The target was a DUF7344 domain-containing protein from Haladaptatus.

Target sequence: MTSENNPFDTDASDPTDAQLKRVFTALKDPLRRETLRELSDREKDTISVDALCRTFGENPQVLEGTEYEGWEVESLRTELIHTHLPYLEDRKVLEYDTRSEMVRYRSHSIVEAALESLDDEQH

Starting antibody Fv, numbered sequentially along each chain: VH: DVQLQESGPSLVKPSQTLSLTCSVTGDSITNNYWSWIRKFPGNRLEYMGYVENNGYAYYNPSLKSRISITRDTSKNQYYLDLNSVTTEDTATYYCANLRLSYWGQGTLVTVSA VL: DIVLTQSPATLSVTPGNSVSLSCRASQSVDEFLHWYQQKSHESPRLLIKYLDMLASGIPSRFRGRGRGTRFRLSINSVETEDFGMYFCQQSRSLNYTFGGGTKLEIK

Predicted structure:
Amino acid sequence: MTSENNPFDTDASDPTDAQLKRVFTALKDPLRRETLRELSDREKDTISVDALCRTFGENPQVLEGTEYEGWEVESLRTELIHTHLPYLEDRKVLEYDTRSEMVRYRSHSIVEAALESLDDEQH
Amino acid sequence: DVQLQESGPSLVKPSQTLSLTCSVTGDSITNNYWSWIRKFPGNRLEYMGYVENNGYAYYNPSLKSRISITRDTSKNQYYLDLNSVTTEDTATYYCANLRLSYWGQGTLVTVSA
Amino acid sequence: DIVLTQSPATLSVTPGNSVSLSCRASQSVDEFLHWYQQKSHESPRLLIKYLDMLASGIPSRFRGRGRGTRFRLSINSVETEDFGMYFCQQSRSLNYTFGGGTKLEIK
């Protein structure tokens, strides 16, 4: 069984209020949200940090209106490396292999449902 | 278990370059990004910077261009060079991973004429 | 730089009693606040990561709480091995910064 400190337990069928709060807290930051959106496509279960950052550089509109609007790709990379990827890995949302600089998403139904919910709230 | 050990001179003269080595055992340095931190007399801790696997490094702006952090994967070591030291650089120097969850034992470096 | 201010500077306690240490940030650090213990002649040891997650091997008498700019480390029923320095550290922004420390000493 997963540990009681894993807010993103993929085996949970009925999330508690505390699990939902932890999921939405993790998705509070727009760079974390857009990272997880990019990863949630099953064809893209793994991606290098550099390729992920190039995706943001090629599609800057996904970060428009956020605190990251207009950031250089190298700055987004640094932010991911020192803050967001370690945070998401410690919460077991993804695996971050610094040797290969690859990110592997762990599919989580509660995270994906939350992302869809945030999309529906776009007005 | 991952172990970190700092080594280098304990005494450095003003205006010289302070050079330290961090030796890593129990894991490859390619599996982490690696930091230097120092602790001044009076218990003030200062983050100095980190180095990535590709050689890119982040440096504390207060250290400006005086600092260099490099690595040698064949020796499983990474290094701190701090140029143009003054007595204000007297501190205990620690190596650690980026997440600051593994620390070396620390090495005291005194800068004195 | 984000300034972390710890209080009190020194806290005297009789073993068996409980204490709470304070850390305040000059701006929000979200969840990116961590706590370290450093005993005399030892390196810092990670106690709490991301506000309230116990690091591996840390006893449950340690507890972190807070949000945004105000944070506390609690030690329930202090044991003799708990005496030493305690530091908060933020990882929300580079350059990472540390608080000035609280010395926990025997009363």

All structures and binding effects here are computed predictions, not measurements, and may be mistaken.

## Round 1: heavy 33 and 54

The mutations were heavy Tyr33 to Trp and heavy Asn54 to Arg. The tyrosine had rested against target Ile81 and Thr98 and hydrogen-bonded to target Tyr96 and Glu101, while the asparagine only grazed the surface.

It would seem that the pair lowered predicted affinity, so the starting design stayed. Tryptophan kept only the target Ile81 contact. Arginine formed a salt bridge with target Glu74 but sat against positive Arg77. The lost hydrogen bonds may have outweighed that bridge.

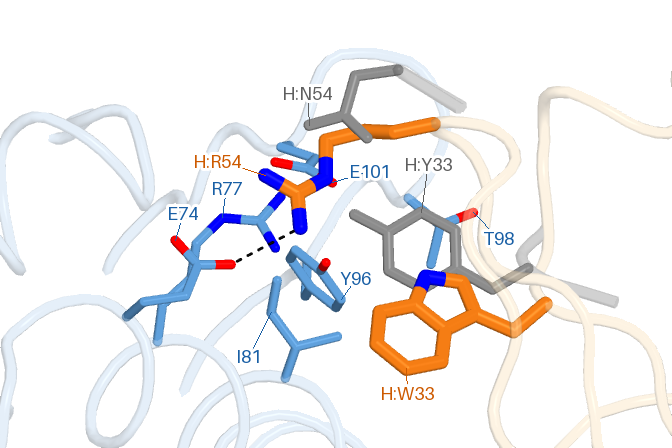
Heavy Tyr33 to Trp and Asn54 to Arg (old side chains gray, new orange), with target Glu74, Arg77, Ile81, Tyr96 and Glu101 in blue. Only one of the repeated predictions is pictured each time, with dashes for its possible hydrogen bonds; the text counts only contacts that most of the models share.

## Round 2: heavy 56, light 32

Next came heavy Tyr56 to Arg and light Phe32 to Ile. The tyrosine had brushed target Thr78, and the phenylalanine had lain against target Thr83 and Tyr87.

Predicted engagement of the target intensified, making this the best design so far. Arginine paired with target Glu74 despite nearby Arg77, isoleucine held on to target Tyr87, and light Arg92 gained a bridge to target Asp29. Better charge pairing probably helped, though neither mutation was tested alone.

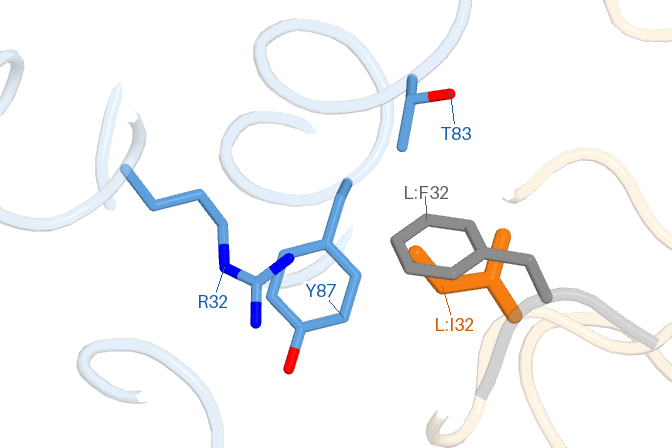
Light Phe32 to Ile, with target Arg32, Thr83 and Tyr87.

## Round 3: heavy 99, light 54

Heavy Arg99 to Asn accompanied light Leu54 to Ile. The arginine had leaned on target Pro86 and bridged to Glu89; the leucine had skimmed target Asn5.

The binding outlook was likely negative, and both were dropped. Neither replacement made a lasting contact. Asparagine was presumably too short, and lacked the charge, to engage that acidic patch.

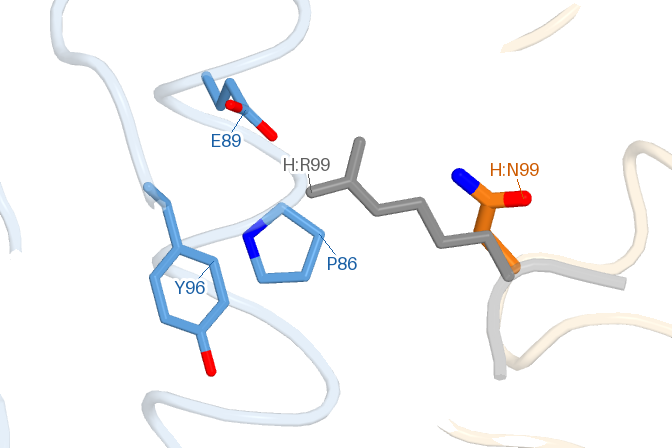
Heavy Arg99 to Asn, with target Pro86 and Glu89.

## Round 4: heavy 33, light 54, 91 and 93

This round combined heavy Tyr33 to Lys with light Leu54 to Asn, Ser91 to Met and Ser93 to Ala. The tyrosine had contacted target Ile81, Thr98 and Glu101, and the backbone of light Ser91 had hydrogen-bonded to target Thr83. The other two were marginal.

The predicted consequence was greatly weakened binding, and the set was discarded. The antibody could not be placed reliably. Losing the ring or crowding light position 91 might have been responsible.

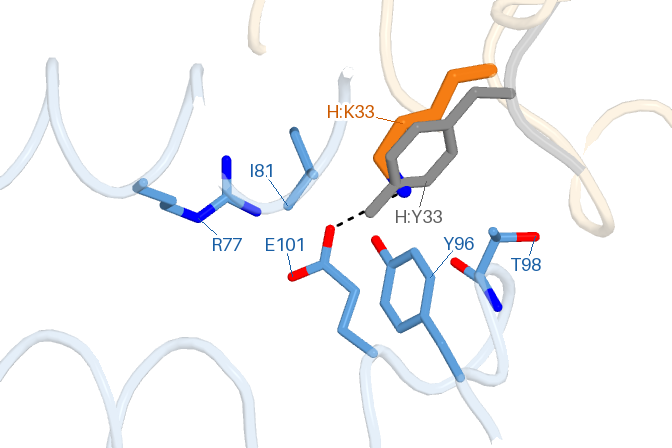
Heavy Tyr33 to Lys, with target Ile81, Thr98 and Glu101.

## Round 5: light 31 and 92

Let's talk about light Glu31 to Asn and light Arg92 to Glu. The glutamate had hardly reached target Thr25, whereas the arginine had bridged target Asp29, Glu67 and Glu79 and hydrogen-bonded to Tyr68.

The pair badly hurt predicted binding and was rejected. No dependable arrangement of the complex emerged. A negative charge facing three target acids would be expected to repel them.

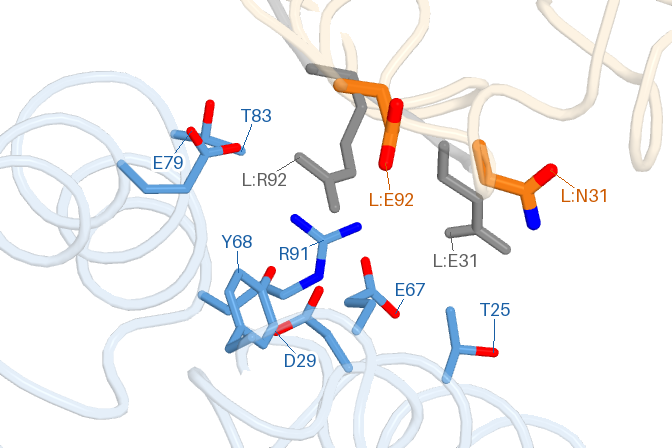
Light Arg92 to Glu and Glu31 to Asn, with target Thr25, Asp29, Glu67 and Glu79.

## Round 6: heavy 32, light 96

Heavy Asn32 to Asp came with light Tyr96 to Arg. The asparagine had grazed target Thr98; the tyrosine had pressed against target His82 and hydrogen-bonded to its backbone.

Within the binder, these changes decreased modelled affinity and were not kept. Aspartate remained marginal, while arginine still lay against target His82 and hydrogen-bonded to it. The contacts did not explain the decline, though the histidine may prefer an aromatic neighbor.

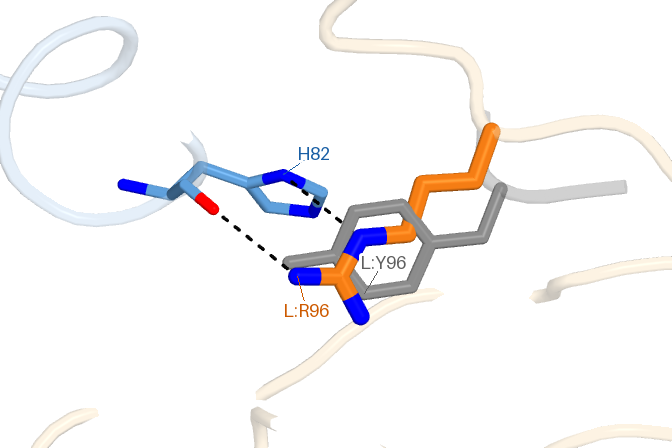
Light Tyr96 to Arg, with target His82.

## Round 7: heavy 33, 53 and 54, light 54

Heavy Tyr33 to Lys, Asn53 to Leu and Asn54 to Asp joined light Leu54 to Ile. The tyrosine had touched target Ile81, Thr98 and Glu101, and heavy Asn53 had hydrogen-bonded to the backbone of target Arg99. The others made only glancing contact.

The set appeared to leave predicted affinity far lower and was abandoned. There was no trustworthy placement, as in round 4, casting suspicion on the shared lysine without isolating it.

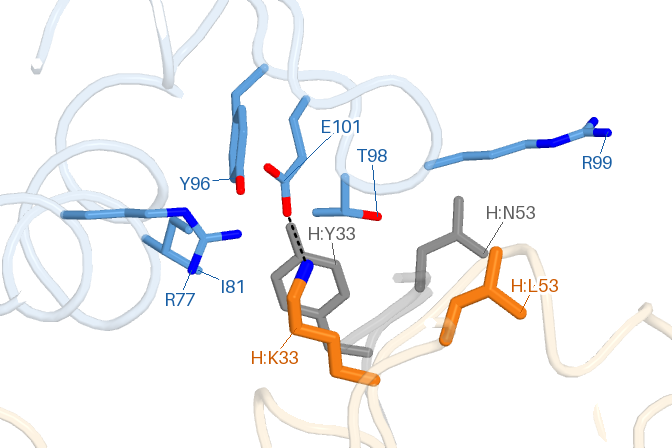
Heavy Tyr33 to Lys and Asn53 to Leu, with target Ile81, Thr98 and Arg99.

## Round 8: heavy 99, light 96

The mutations were heavy Arg99 to Lys, beside target Pro86 and Glu89, and light Tyr96 to Phe, against target His82.

Computed engagement grew stronger, and both entered the best design so far. Lysine kept the arginine's contacts and recovered a bridge to target Asp90, which arginine had made in the starting design. Phenylalanine stayed against target His82 without the hydrogen bond, suggesting that the ring mattered more than the hydroxyl.

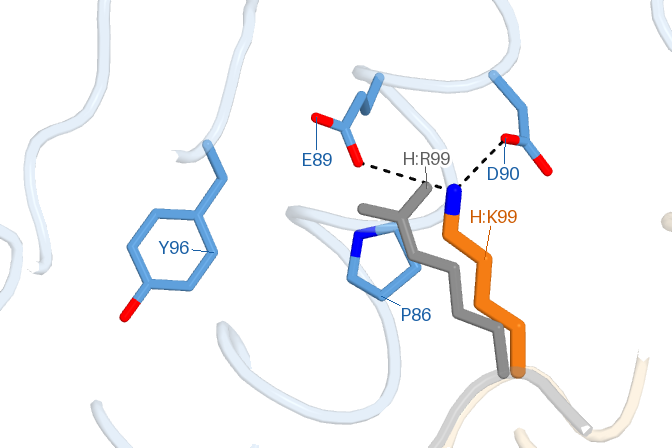
Heavy Arg99 to Lys, with target Pro86, Glu89 and Asp90.

## Round 9: light 32 and 56

Light Ile32 to Val was paired with light Ser56 to Lys. The isoleucine by now touched both target Thr83 and Tyr87; the serine had no stable partner.

The predicted outlook for binding was strongly negative, so neither stayed. Valine lost target Tyr87, and lysine found no partner. The shorter side chain may have left a gap beside the target's ring.

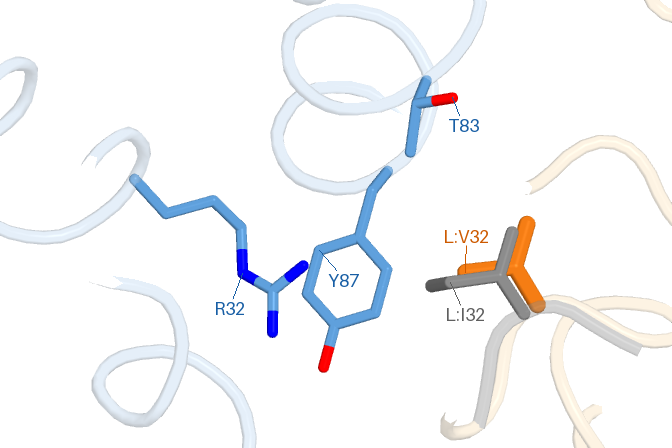
Light Ile32 to Val, with target Thr83 and Tyr87.

## Round 10: heavy 32 and 99, light 30 and 55

Heavy Asn32 to Asp and Lys99 to Arg came with light Asp30 to Glu and Ala55 to Glu. The asparagine's backbone had bonded to target Thr98, and the lysine had bridged target Glu89 and Asp90. The aspartate sat near target Asp29, and the alanine was unengaged.

The computed consequence was weaker binding, and all four were dropped. Light Glu30 gained a bridge to target Arg32, but the target Asp90 bridge and several backbone hydrogen bonds from the first heavy loop disappeared, plausibly costing more.

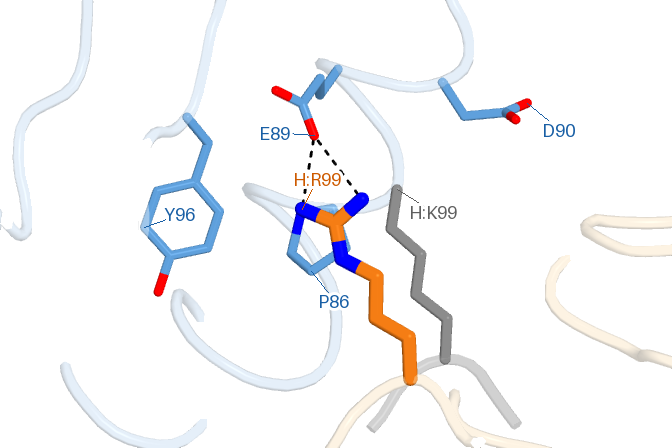
Heavy Lys99 to Arg, with target Pro86, Glu89 and Asp90.

## Round 11: light 32 and 56

Consider light Ile32 to Leu and light Ser56 to Tyr. Only the isoleucine had held steady contacts, with target Thr83 and Tyr87.

The pair sharply hurt predicted binding and was rejected. Leucine retained both neighbors and tyrosine engaged nothing, so the contacts explained little. Leucine's different branching perhaps disturbed light Arg92, whose backbone lost its bond to target Thr83.

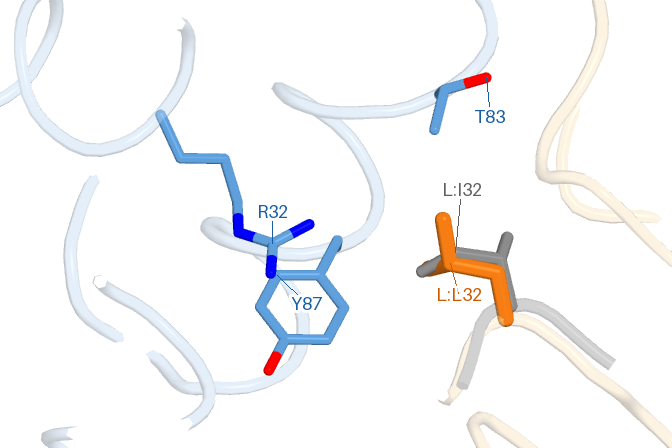
Light Ile32 to Leu, with target Thr83 and Tyr87.

## Round 12: heavy 98, light 56

Heavy Leu98 to Met accompanied light Ser56 to Phe. The leucine had sat against target Ile81, while the serine was free.

These changes decreased the binder's expected affinity and were set aside. Methionine reached both target Ile81 and His82, and phenylalanine made no lasting contact. Heavy Thr30 lost a backbone bond to target Thr98, but the cause remained unclear.

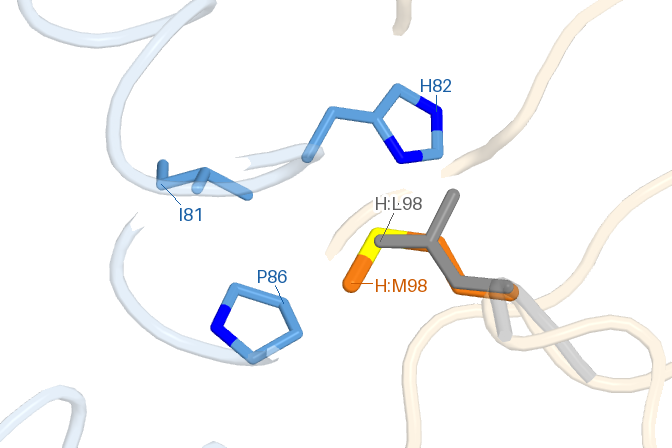
Heavy Leu98 to Met, with target Ile81 and His82.

## Round 13: heavy 50, light 54, 56 and 92

Heavy Tyr50 to Arg joined light Leu54 to Ile, Ser56 to Asp and Arg92 to Asn. The tyrosine had touched target Ile81, the leucine's backbone target Met1, and the serine nothing steadily. The arginine had bridged target Asp29, Glu67 and Glu79.

It would seem that modelled affinity ended up much lower, so none survived. Heavy Arg50 engaged target His82 instead, and light Asn92 made no salt bridges. Leaving the acidic cluster unpaired was a likely cause, consistent with round 5.

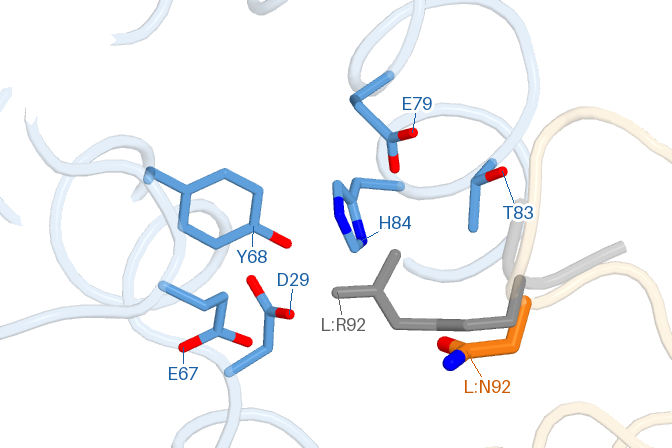
Light Arg92 to Asn, with target Asp29, Glu67 and Glu79.

## Round 14: heavy 28, light 94

Next were heavy Ser28 to Met and light Leu94 to Val. The serine had brushed target Arg99, and the leucine had rested on target His82.

Predicted engagement waned steeply, and both were discarded. Methionine had no partner, although valine kept target His82 and added Thr78 and Glu79. Heavy Thr30 and Asn31 lost hydrogen bonds to the target's Thr98–Arg99 loop, which may have mattered more.

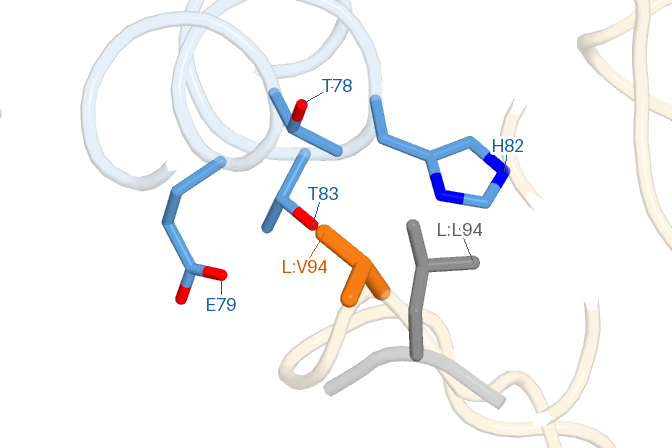
Light Leu94 to Val, with target Thr78, Glu79 and His82.

## Round 15: heavy 30 and 55, light 30 and 95

Heavy Thr30 to Asp and Gly55 to Glu came with light Asp30 to Glu and Asn95 to Pro. The threonine had hydrogen-bonded to target Thr98 and Arg99, and the light aspartate lay near target Asp29. The others had no steady contacts.

The binding outlook was likely positive, and all four entered the best design so far. Heavy Asp30 preserved the backbone bonds and added a salt bridge to target Arg99. Light Glu30 sat near target acids, and the other two remained unengaged. The bridge was a plausible contributor, though proline might also have stiffened its loop.

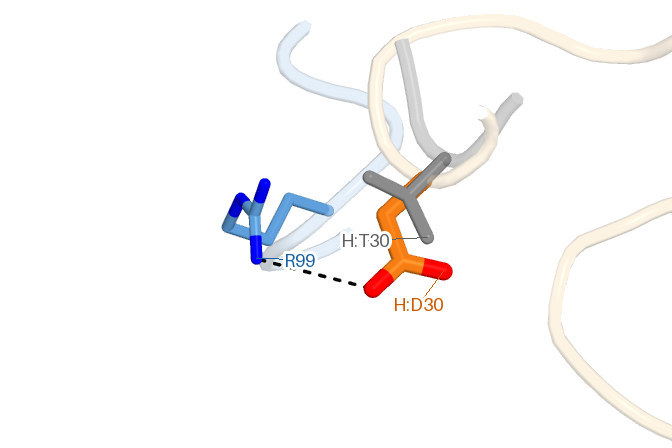
Heavy Thr30 to Asp, with target Arg99.

## Round 16: heavy 30 and 33, light 50 and 94

Heavy Asp30 to Glu and Tyr33 to Arg joined light Tyr50 to His and Leu94 to Arg. In order, the old residues had contacted target Thr98 and Arg99; Ile81, Tyr96 and Thr98; Tyr87, Asp90 and Arg91; and His82.

The predicted consequence was much weaker binding, and the set was dropped. Light Arg94 gained a bridge to target Glu79. However, heavy Glu30 lost its backbone bonds, and heavy Arg33 approached positive target Arg77. Repulsion and a loosened loop could both have contributed.

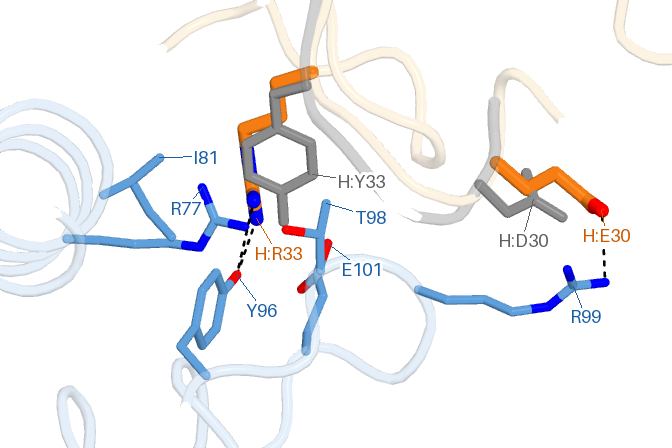
Heavy Tyr33 to Arg and Asp30 to Glu, with target Arg77, Ile81, Thr98 and Arg99.

## What the predictions favored

The overall best design came from round 15 and was predicted to bind far better than the start. It carried heavy Asp30, Glu55, Arg56 and Lys99, plus light Glu30, Ile32, Pro95 and Phe96.

Final sequence: VH: DVQLQESGPSLVKPSQTLSLTCSVTGDSIDNNYWSWIRKFPGNRLEYMGYVENNERAYYNPSLKSRISITRDTSKNQYYLDLNSVTTEDTATYYCANLKLSYWGQGTLVTVSA VL: DIVLTQSPATLSVTPGNSVSLSCRASQSVEEILHWYQQKSHESPRLLIKYLDMLASGIPSRFRGRGRGTRFRLSINSVETEDFGMYFCQQSRSLPFTFGGGTKLEIK

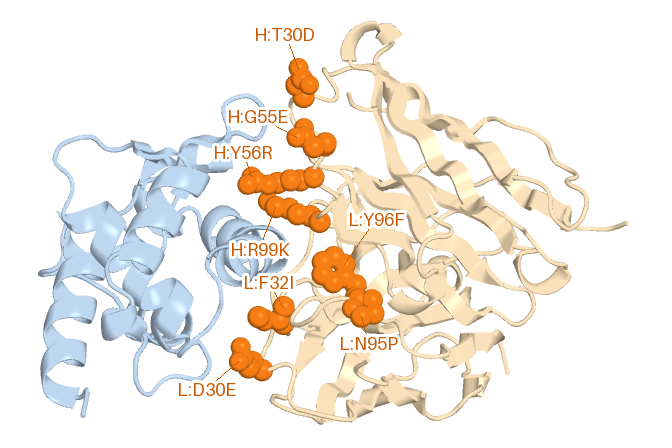
The final complex, with the target pale blue, the binder pale orange and mutated side chains as orange spheres.

Mutations always came in groups, so preferences at single positions are inferences. The predictions favored positive side chains facing the target's acids: light Arg92 at target Asp29, Glu67 and Glu79, heavy Lys99 at target Glu89 and Asp90, and heavy Arg56 at target Asp50 and Glu74. Opposite target Arg99, they favored a short acid, heavy Asp30, with its backbone hydrogen bonds intact.

For packing, they favored heavy Tyr33 and Leu98 on target Ile81, light Leu94 and Phe96 on target His82, and light Ile32 on target Tyr87. They disfavored designs that replaced heavy Tyr33 or removed the positive charge at light 92 or heavy 99. Even conservative swaps of light Ile32 or Leu94 accompanied large predicted losses, so shape seemed to matter as much as hydrophobicity.